# Minibinder mutations against a SiaC family protein

The target is a SiaC family regulatory phosphoprotein domain-containing protein from Cytophagales.

Target sequence: MENLSIEPSKFSPQVDFDGDTGSLEIKGASFMEHPLEFYDPILAWLDQFAKVPHPKSTLKVHLSYFNSGSSGIIFDIFQLLEEKAAMSPVSIEWHVDPNDEEMLAEGEEFKECFEKLDFNIIQN

Starting binder: SKEAEAHAARVTKEFKAYFAELMRLKANPDPSRAEQIAIKRLIPLMKRQLRTNPDNPRIQPYKDYVHSLQ

Computed backbone of the complex, before any changes:
């Protein structure tokens, strides 16, 4: 499948998904008022990616901020990847900037929701 | 301030919408897989609002109930 790359904008994160290596990354900030328009192609890509086994898949998430609408879609991404984890190894890296207690709390709350994911909180 | 009141109103509206949907889904005693995922999704959204808006008097009364759901 083709790789998915999206440049960051003022309100939306950078996305770099490599379907051959299983190396997936979302970074920046996500506070679009209508985030589903941005995330629809990302969710479609992940749905296709999840149907094919990979030796290892890693999603790195490094967000400085995200709004309520994005929070629900981030949940949907993790739900889809938890389902893929039953087929082949999947890990999540939730990256937290130094002293960012809010992003740490967000990561811990997501981790609690996804018991079947290898969900790793990475503090720097 | 007017900005703080507008924010609180938006949070309250969003929270009440999440809670209404949760109550609708929980009324089914035999939920489908999709309905189970929808319930699972709503709980952290409400918990996030409770955590980030500790002084909102219109949503804080729901805190104990929401936390009891997991």
């Amino acid at each position: 499948m083709e790789n998915l790359s999206i440049e960051p904008s003022k309100f939306s994160p950078q996305v770099d998904f490599d379907g051959d290596t299983g190396s997936l990354e979302i970074k920046g900030a996500s506070f679009m008022e209508h985030p589903l328009e941005f995330y629809d192609p990302i969710l479609a890509w992940l749905d296709q990616f999840a149907k094919v086994p990979h030796p290892k898949s890693t999603l790195k998430v490094h967000l400085s901020y995200f709004n309520s609408g994005s929070s629900g879609i981030i949940f949907d991404i993790f739900q889809l990847l938890e389902e893929k984890a039953a087929m082949s190894p999947v890990s999540i890296e939730w990256h937290v900037d130094p002293n960012d207690e809010e992003m740490l709390a967000e990561g811990e709350e997501f981790k609690e929701c996804f018991e079947k994911l290898d969900f790793n909180i990475i503090q720097n | 301030s007017k900005e703080a009141e507008a924010h609180a109103a938006r949070v309250t509206k969003e929270f009440k919408a999440y809670f209404a949907e949760l109550m609708r889904l929980k009324a089914n005693p035999d939920p489908s897989r999709a309905e189970q995922i929808a319930i699972k999704r709503l709980i952290p959204l409400m918990k996030r609002q409770l955590r980030t808006n500790p002084d909102n008097p219109r949503i804080q009364p729901y805190k104990d109930y929401v936390h009891s759901l997991q």

None of these binders has been made or tested, so all structures and binding effects are predictions.

## 1. Ile37Leu + Arg51Phe

In the binder's second helix, Ile37 rests against target Gln79, while Arg51 forms salt bridges with target Glu102, Glu106 and Glu109. When you put Ile37Leu + Arg51Phe into the starting binder, predicted affinity falls. The candidate has no reliable bound structure. Removing a positive charge beside three glutamates is a likely cost, though either mutation could be responsible.

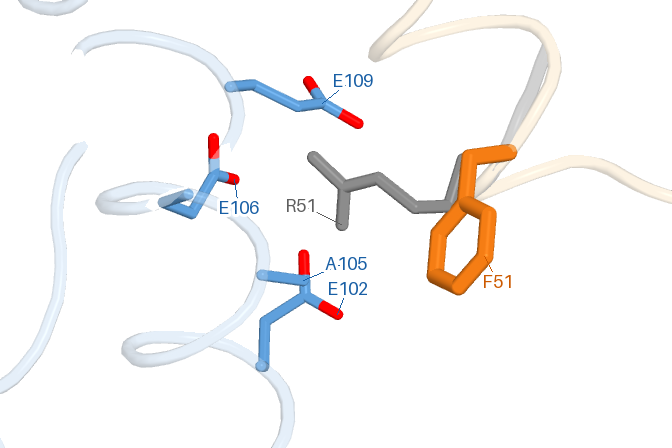
Arg51Phe overlaid on the earlier pose, with the old side chain gray, the new one orange, and target Glu102, Ala105, Glu106 and Glu109 blue. Here and below, any dashes link polar atoms that lie close in one sampled model; some don't hold up in repeat predictions, and the text doesn't count them.

## 2. Arg48Gly

Binder Arg48, in the same helix, pairs with target Glu106 and hydrogen-bonds to the backbone of target Phe66. Binding is modelled for Arg48Gly, which hurts it relative to the start. The binder's placement becomes uncertain. Glycine has no side chain to make either interaction and may also loosen the helix.

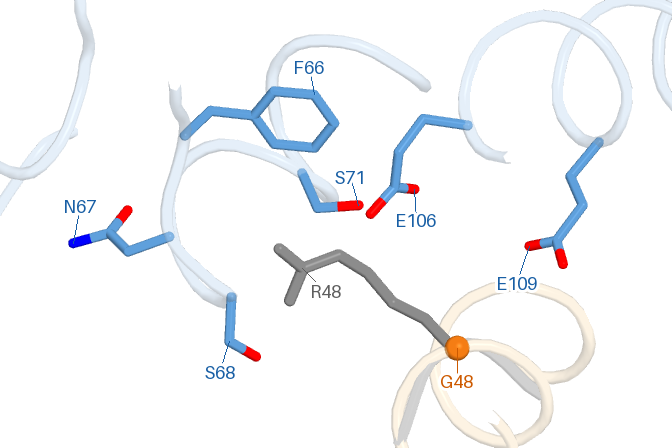
Arg48Gly overlaid on the earlier pose, near target Phe66, Ser71 and Glu106.

## 3. Gln49Leu

Binder Gln49 lies in the second helix and makes no lasting contact with the target. Binding-wise, the Gln49Leu variant is predicted to be improved, and it becomes the best design so far.

Leu49 makes no lasting contact either. Among the shifts elsewhere, binder Glu14 gains a hydrogen bond to target Ser68, and binder Lys47 a salt bridge to target Glu112. Leucine may stabilize the helix, but no contact of its own explains the gain.

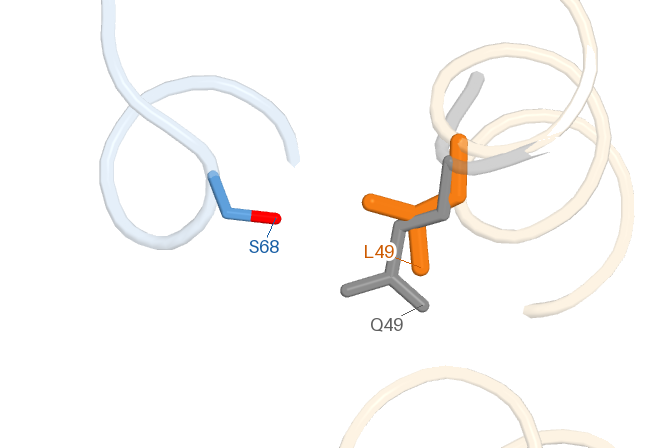
Gln49Leu, shown with target Ser68.

## 4. Lys40Arg

Binder Lys40 lies against target Phe75, Cys113 and Phe114. It also hydrogen-bonds to the target's Gln79 and Cys113 backbone and pairs with its Glu82. When you put Lys40Arg into the best design so far, predicted affinity falls sharply. No dependable pose emerges. The charge is preserved, so arginine's longer, broader end may fit poorly among lysine's partners.

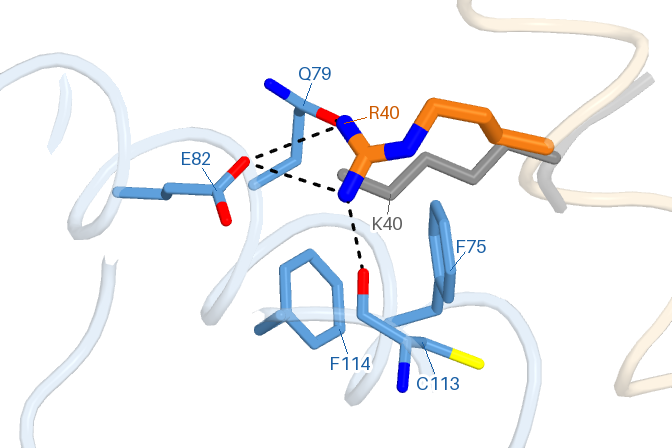
Lys40Arg among target Phe75, Gln79, Glu82, Cys113 and Phe114.

## 5. Ile37Asn

Binder Ile37 leans on target Gln79. Binding is computed for Ile37Asn, which hurts it badly. The binder cannot be placed with confidence. Asparagine is polar and less suited to a helix, so it may weaken both packing and local structure.

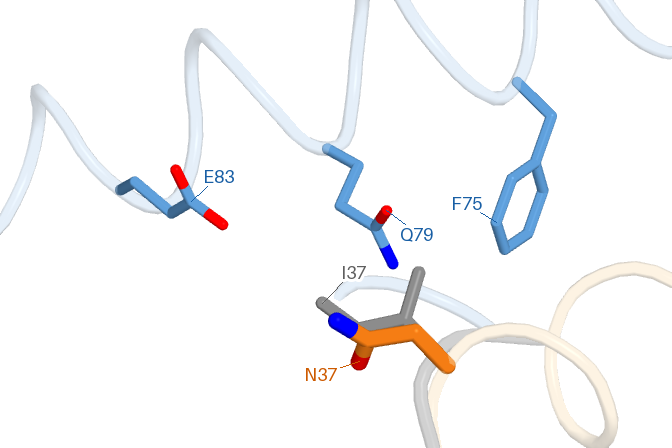
Ile37Asn near target Phe75, Gln79 and Glu83.

## 6. Lys47His + Arg48Asn

Binder Lys47 pairs with target Glu112, and binder Arg48 engages target Phe66, Asn67 and Glu106. In predicted binding, the Lys47His + Arg48Asn variant is severely impaired. Its bound arrangement is unresolved. Losing two positive side chains that face an acidic surface is a plausible cause.

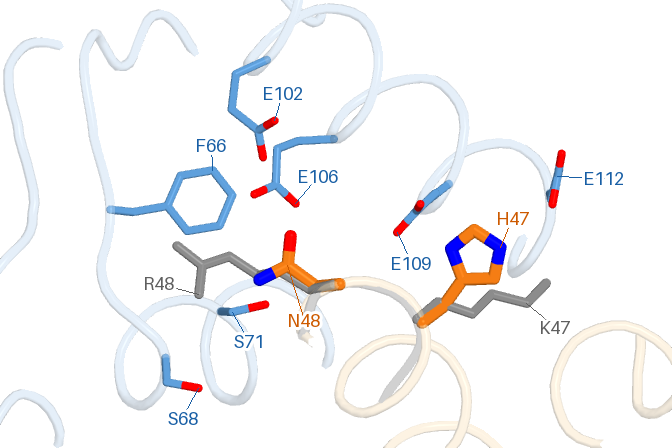
Lys47His + Arg48Asn overlaid on the earlier pose, near target Phe66, Glu106 and Glu112.

## 7. Asp30Lys + Pro44Tyr

Binder Asp30 sits in a loop without a steady target partner, while Pro44, within the second helix, touches target Phe75 and Cys113. When you put Asp30Lys + Pro44Tyr into the binder, predicted affinity rises greatly. Both mutations join Gln49Leu in the best design so far.

Tyr44 keeps proline's partners and adds target Ser71, Glu109 and Phe110, while Lys30 stays unengaged. Binder Arg48 takes over from Leu45 against target Ser71, and binder Lys47 loses its salt bridge. The ring probably fills a partly hydrophobic patch, and removing proline may regularize the helix. Lys30 could also suit the acidic target, and the two effects are not separated.

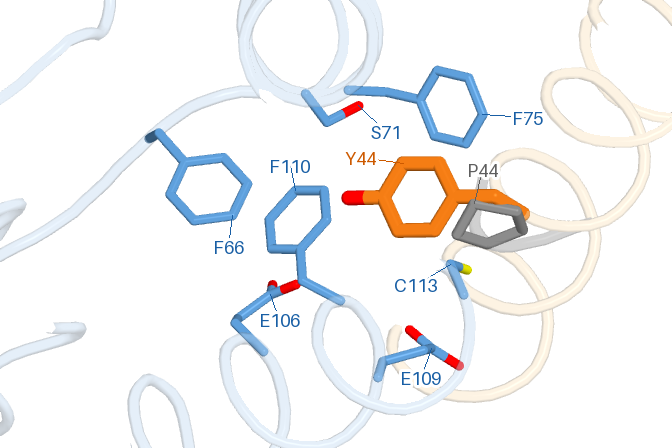
Pro44Tyr among target Ser71, Phe75, Glu109, Phe110 and Cys113.

## 8. Tyr44Asn + Arg51Trp

Binder Tyr44 covers the patch around target Phe75 and Phe110, and binder Arg51 pairs with target Glu106 and Glu109. Binding is modelled for Tyr44Asn + Arg51Trp, which hurts it greatly compared with the new best design. No trustworthy complex results. The pair gives up both a packed ring and a complementary charge, and either loss could matter.

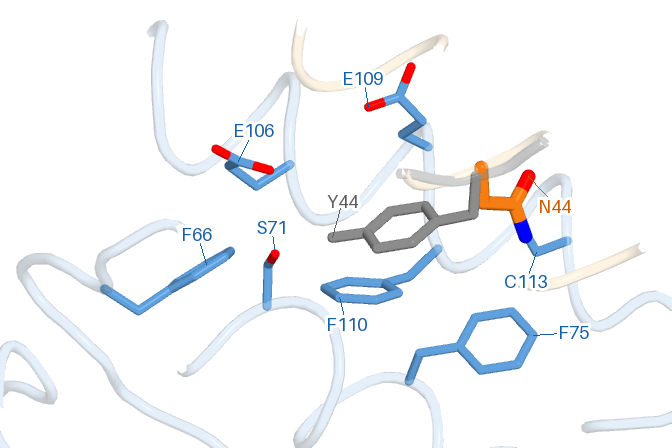
Tyr44Asn overlaid on the earlier pose, near target Phe75, Phe110 and Cys113.

## 9. Arg48Pro

Binder Arg48 now reaches target Phe66, Ser71 and Glu106. Binding-wise, the Arg48Pro variant is expected to be heavily impaired. Pro48 only grazes Glu106, and the arginine's hydrogen bond and salt bridge are gone. Proline may also distort the helix. New salt bridges from binder Lys47 and Arg51 apparently do not compensate.

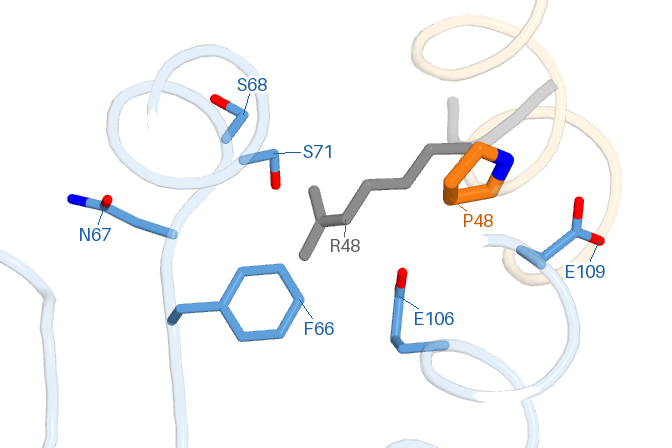
Arg48Pro beside target Phe66, Ser71 and Glu106.

## 10. Arg41His + Arg51Thr

Binder Arg41 lies against target Gly72 and Phe75, hydrogen-bonds to the Gly72 backbone and pairs with target Asp76. Binder Arg51 bridges target Glu106 and Glu109. When you put Arg41His + Arg51Thr into the binder, predicted affinity drops steeply. There is no convincing pose to inspect, but these shorter, largely neutral side chains probably cannot sustain the salt bridges.

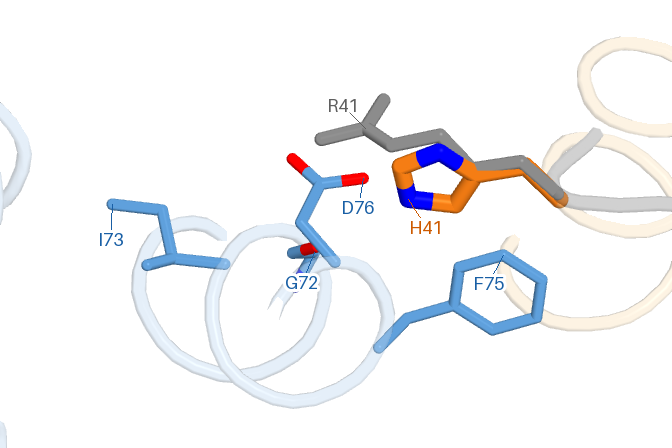
Arg41His beside target Gly72, Ile73, Phe75 and Asp76.

## 11. Lys40Phe + Leu45Val

Binder Lys40 combines nonpolar packing with polar bonds to target Gln79, Glu82 and Cys113, whereas binder Leu45 only brushes target Ser71 and Gly72. Binding is computed for Lys40Phe + Leu45Val, which hurts it. Val45 keeps the same faint contacts, but Phe40 merely skims target Phe75, and binder Arg51 loses some packing. The missing lysine network is the likelier cause, though the pair leaves that open.

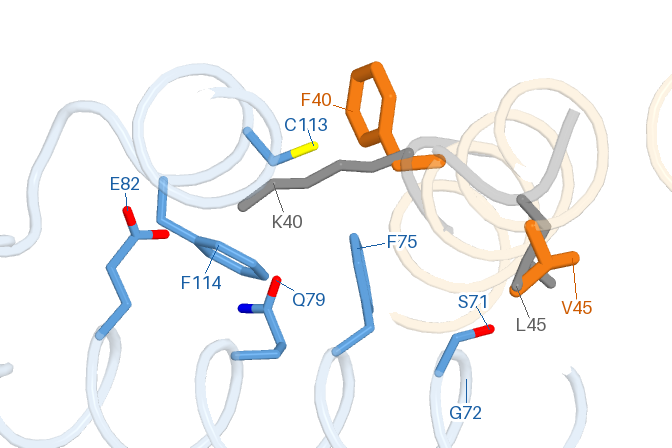
Lys40Phe + Leu45Val near target Ser71, Gly72, Phe75, Gln79 and Glu82.

## 12. Arg33Thr + Arg51Ala

Binder Arg33, early in the second helix, just reaches target Glu83. Binder Arg51 touches target Ala105 as well as its two glutamate partners. For binding, the Arg33Thr + Arg51Ala variant is predicted to be impaired. Neither new residue holds a target contact. Binder Lys47 picks up target Glu109, while binder Lys40 loses its hydrogen bond to target Gln79. Poorer charge pairing probably contributes.

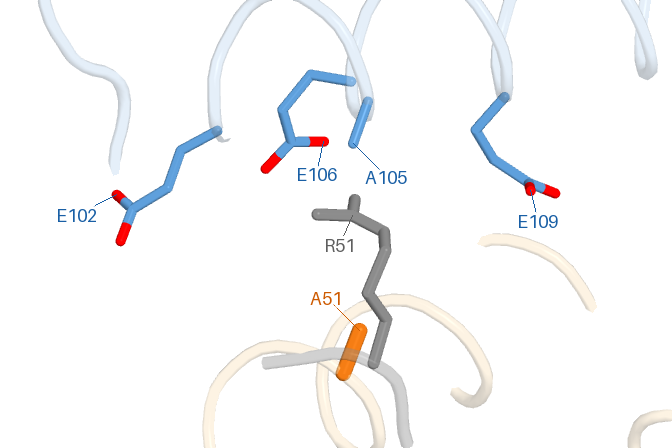
Arg51Ala facing target Glu102, Ala105, Glu106 and Glu109.

## 13. Tyr44Trp

Binder Tyr44 sits against target Ser71, Phe75, Glu109, Phe110 and Cys113. When you put Tyr44Trp into the binder, predicted affinity falls a long way. Trp44 retains all of these but Glu109. However, binder Lys40 and Arg48 both lose their hydrogen bonds to the target backbone, suggesting that the larger ring nudges its neighbours out of position.

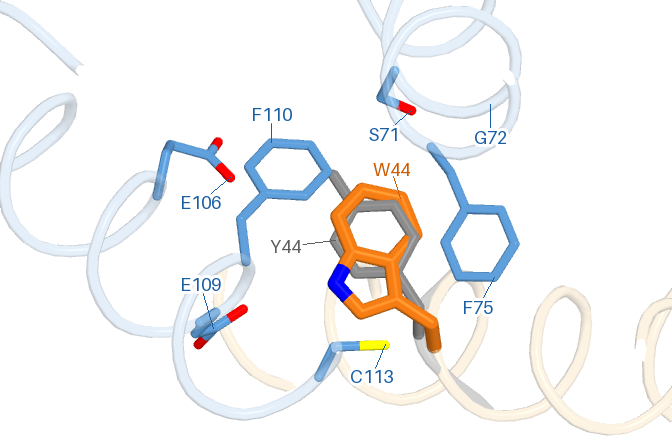
Tyr44Trp among target Ser71, Phe75, Glu109, Phe110 and Cys113.

## 14. Tyr44Val + Arg51Phe

Binder Tyr44 occupies the patch by target Phe110, and binder Arg51 pairs with the nearby glutamates. Binding is modelled for Tyr44Val + Arg51Phe, which hurts it severely. Val44 reaches only target Phe75 and Cys113, like the original proline. Phe51 touches target Glu102 and Ala105 but cannot form salt bridges. Hydrophobicity seems a poor substitute for reach and charge.

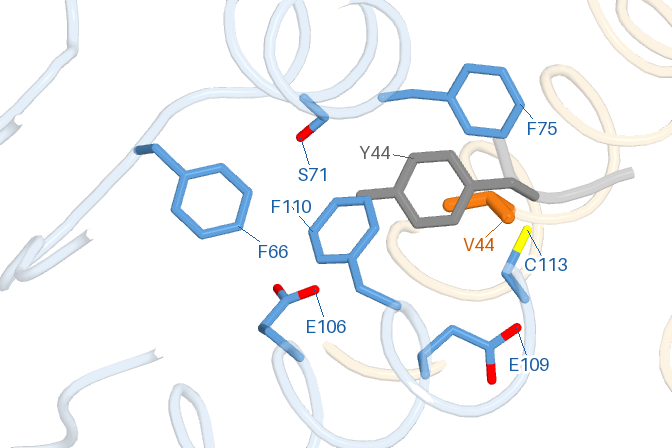
Tyr44Val near target Ser71, Phe75, Phe110 and Cys113.

## 15. Arg41Tyr

Binder Arg41 lies on target Gly72 and Phe75, with polar bonds to the Gly72 backbone and Asp76. Binding-wise, the Arg41Tyr variant is predicted to be strongly impaired. Tyr41 preserves the packing but neither polar bond, and binder Glu14 and Lys40 also lose hydrogen bonds. Packing alone appears insufficient here.

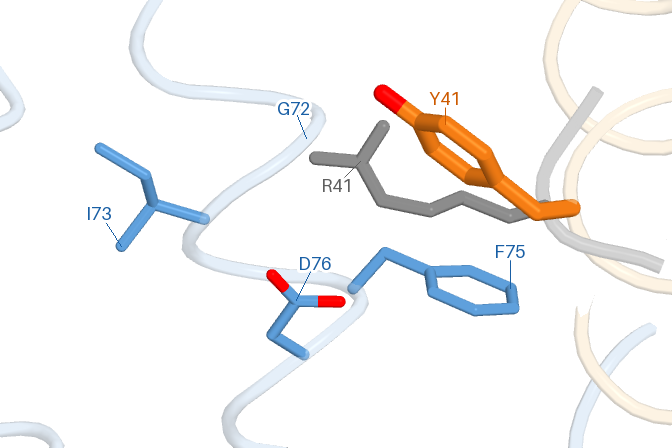
Arg41Tyr beside target Gly72, Phe75 and Asp76.

## 16. Tyr44Trp + Arg48Gly

Binder Tyr44 and Arg48, a helical turn apart, both touch target Ser71, and Arg48 also bonds to target Phe66 and Glu106. When you put Tyr44Trp + Arg48Gly into the binder, predicted affinity falls sharply. Trp44 loses target Glu109, and Gly48 has no lasting partner. Each mutation is unfavorable alone, and trimming one side chain does not seem to make up for enlarging the other.

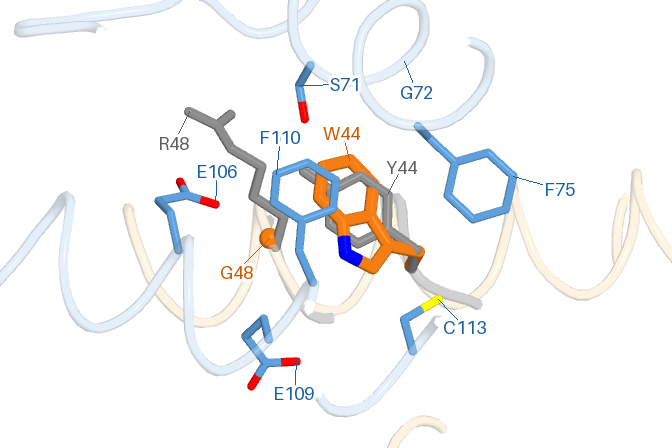
Tyr44Trp + Arg48Gly near target Ser71, Phe75, Glu106 and Glu109.

## What the target wants from a binder

The best design overall is candidate 7, carrying Asp30Lys + Pro44Tyr + Gln49Leu. It has a confidently modelled interface and is predicted to bind far better than the start.

Final binder: SKEAEAHAARVTKEFKAYFAELMRLKANPKPSRAEQIAIKRLIYLMKRLLRTNPDNPRIQPYKDYVHSLQ

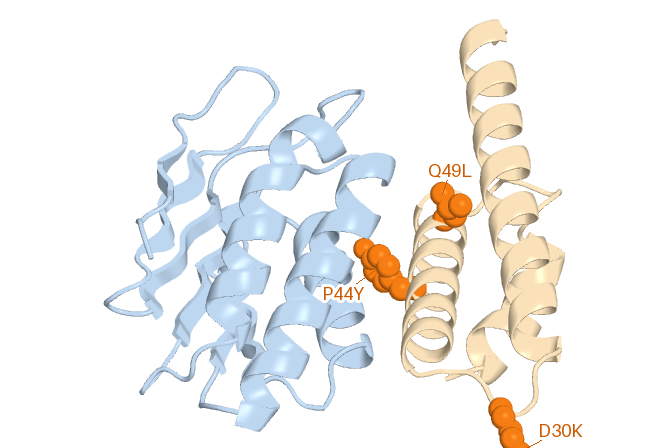
The final complex, with the target pale blue, the binder pale orange and the side chains of Asp30Lys + Pro44Tyr + Gln49Leu as orange spheres.

The predictions favor a helix with a central aromatic ring flanked by positive charges. At binder position 44, tyrosine suits the patch formed by target Phe75, Phe110 and Cys113. Tryptophan fares much worse, as do smaller residues, though those are compared only in double mutations.

Around that ring, the favored binder residues are Lys40 for target Glu82, Arg41 for Asp76 and Arg48 for Glu106, each also hydrogen-bonding to the target backbone. Binder Arg51 complements target Glu106 and Glu109, although it is never mutated alone. Nonpolar Ile37 on the binder covers target Gln79, and binder Glu14 adds a hydrogen bond to target Ser68. Binder Leu49 appears to help indirectly, while Lys30's contribution is unknown.

The predictions argue against neutralizing the interface charges, swapping Lys40 even for arginine, placing asparagine at position 37, or putting glycine or proline at position 48.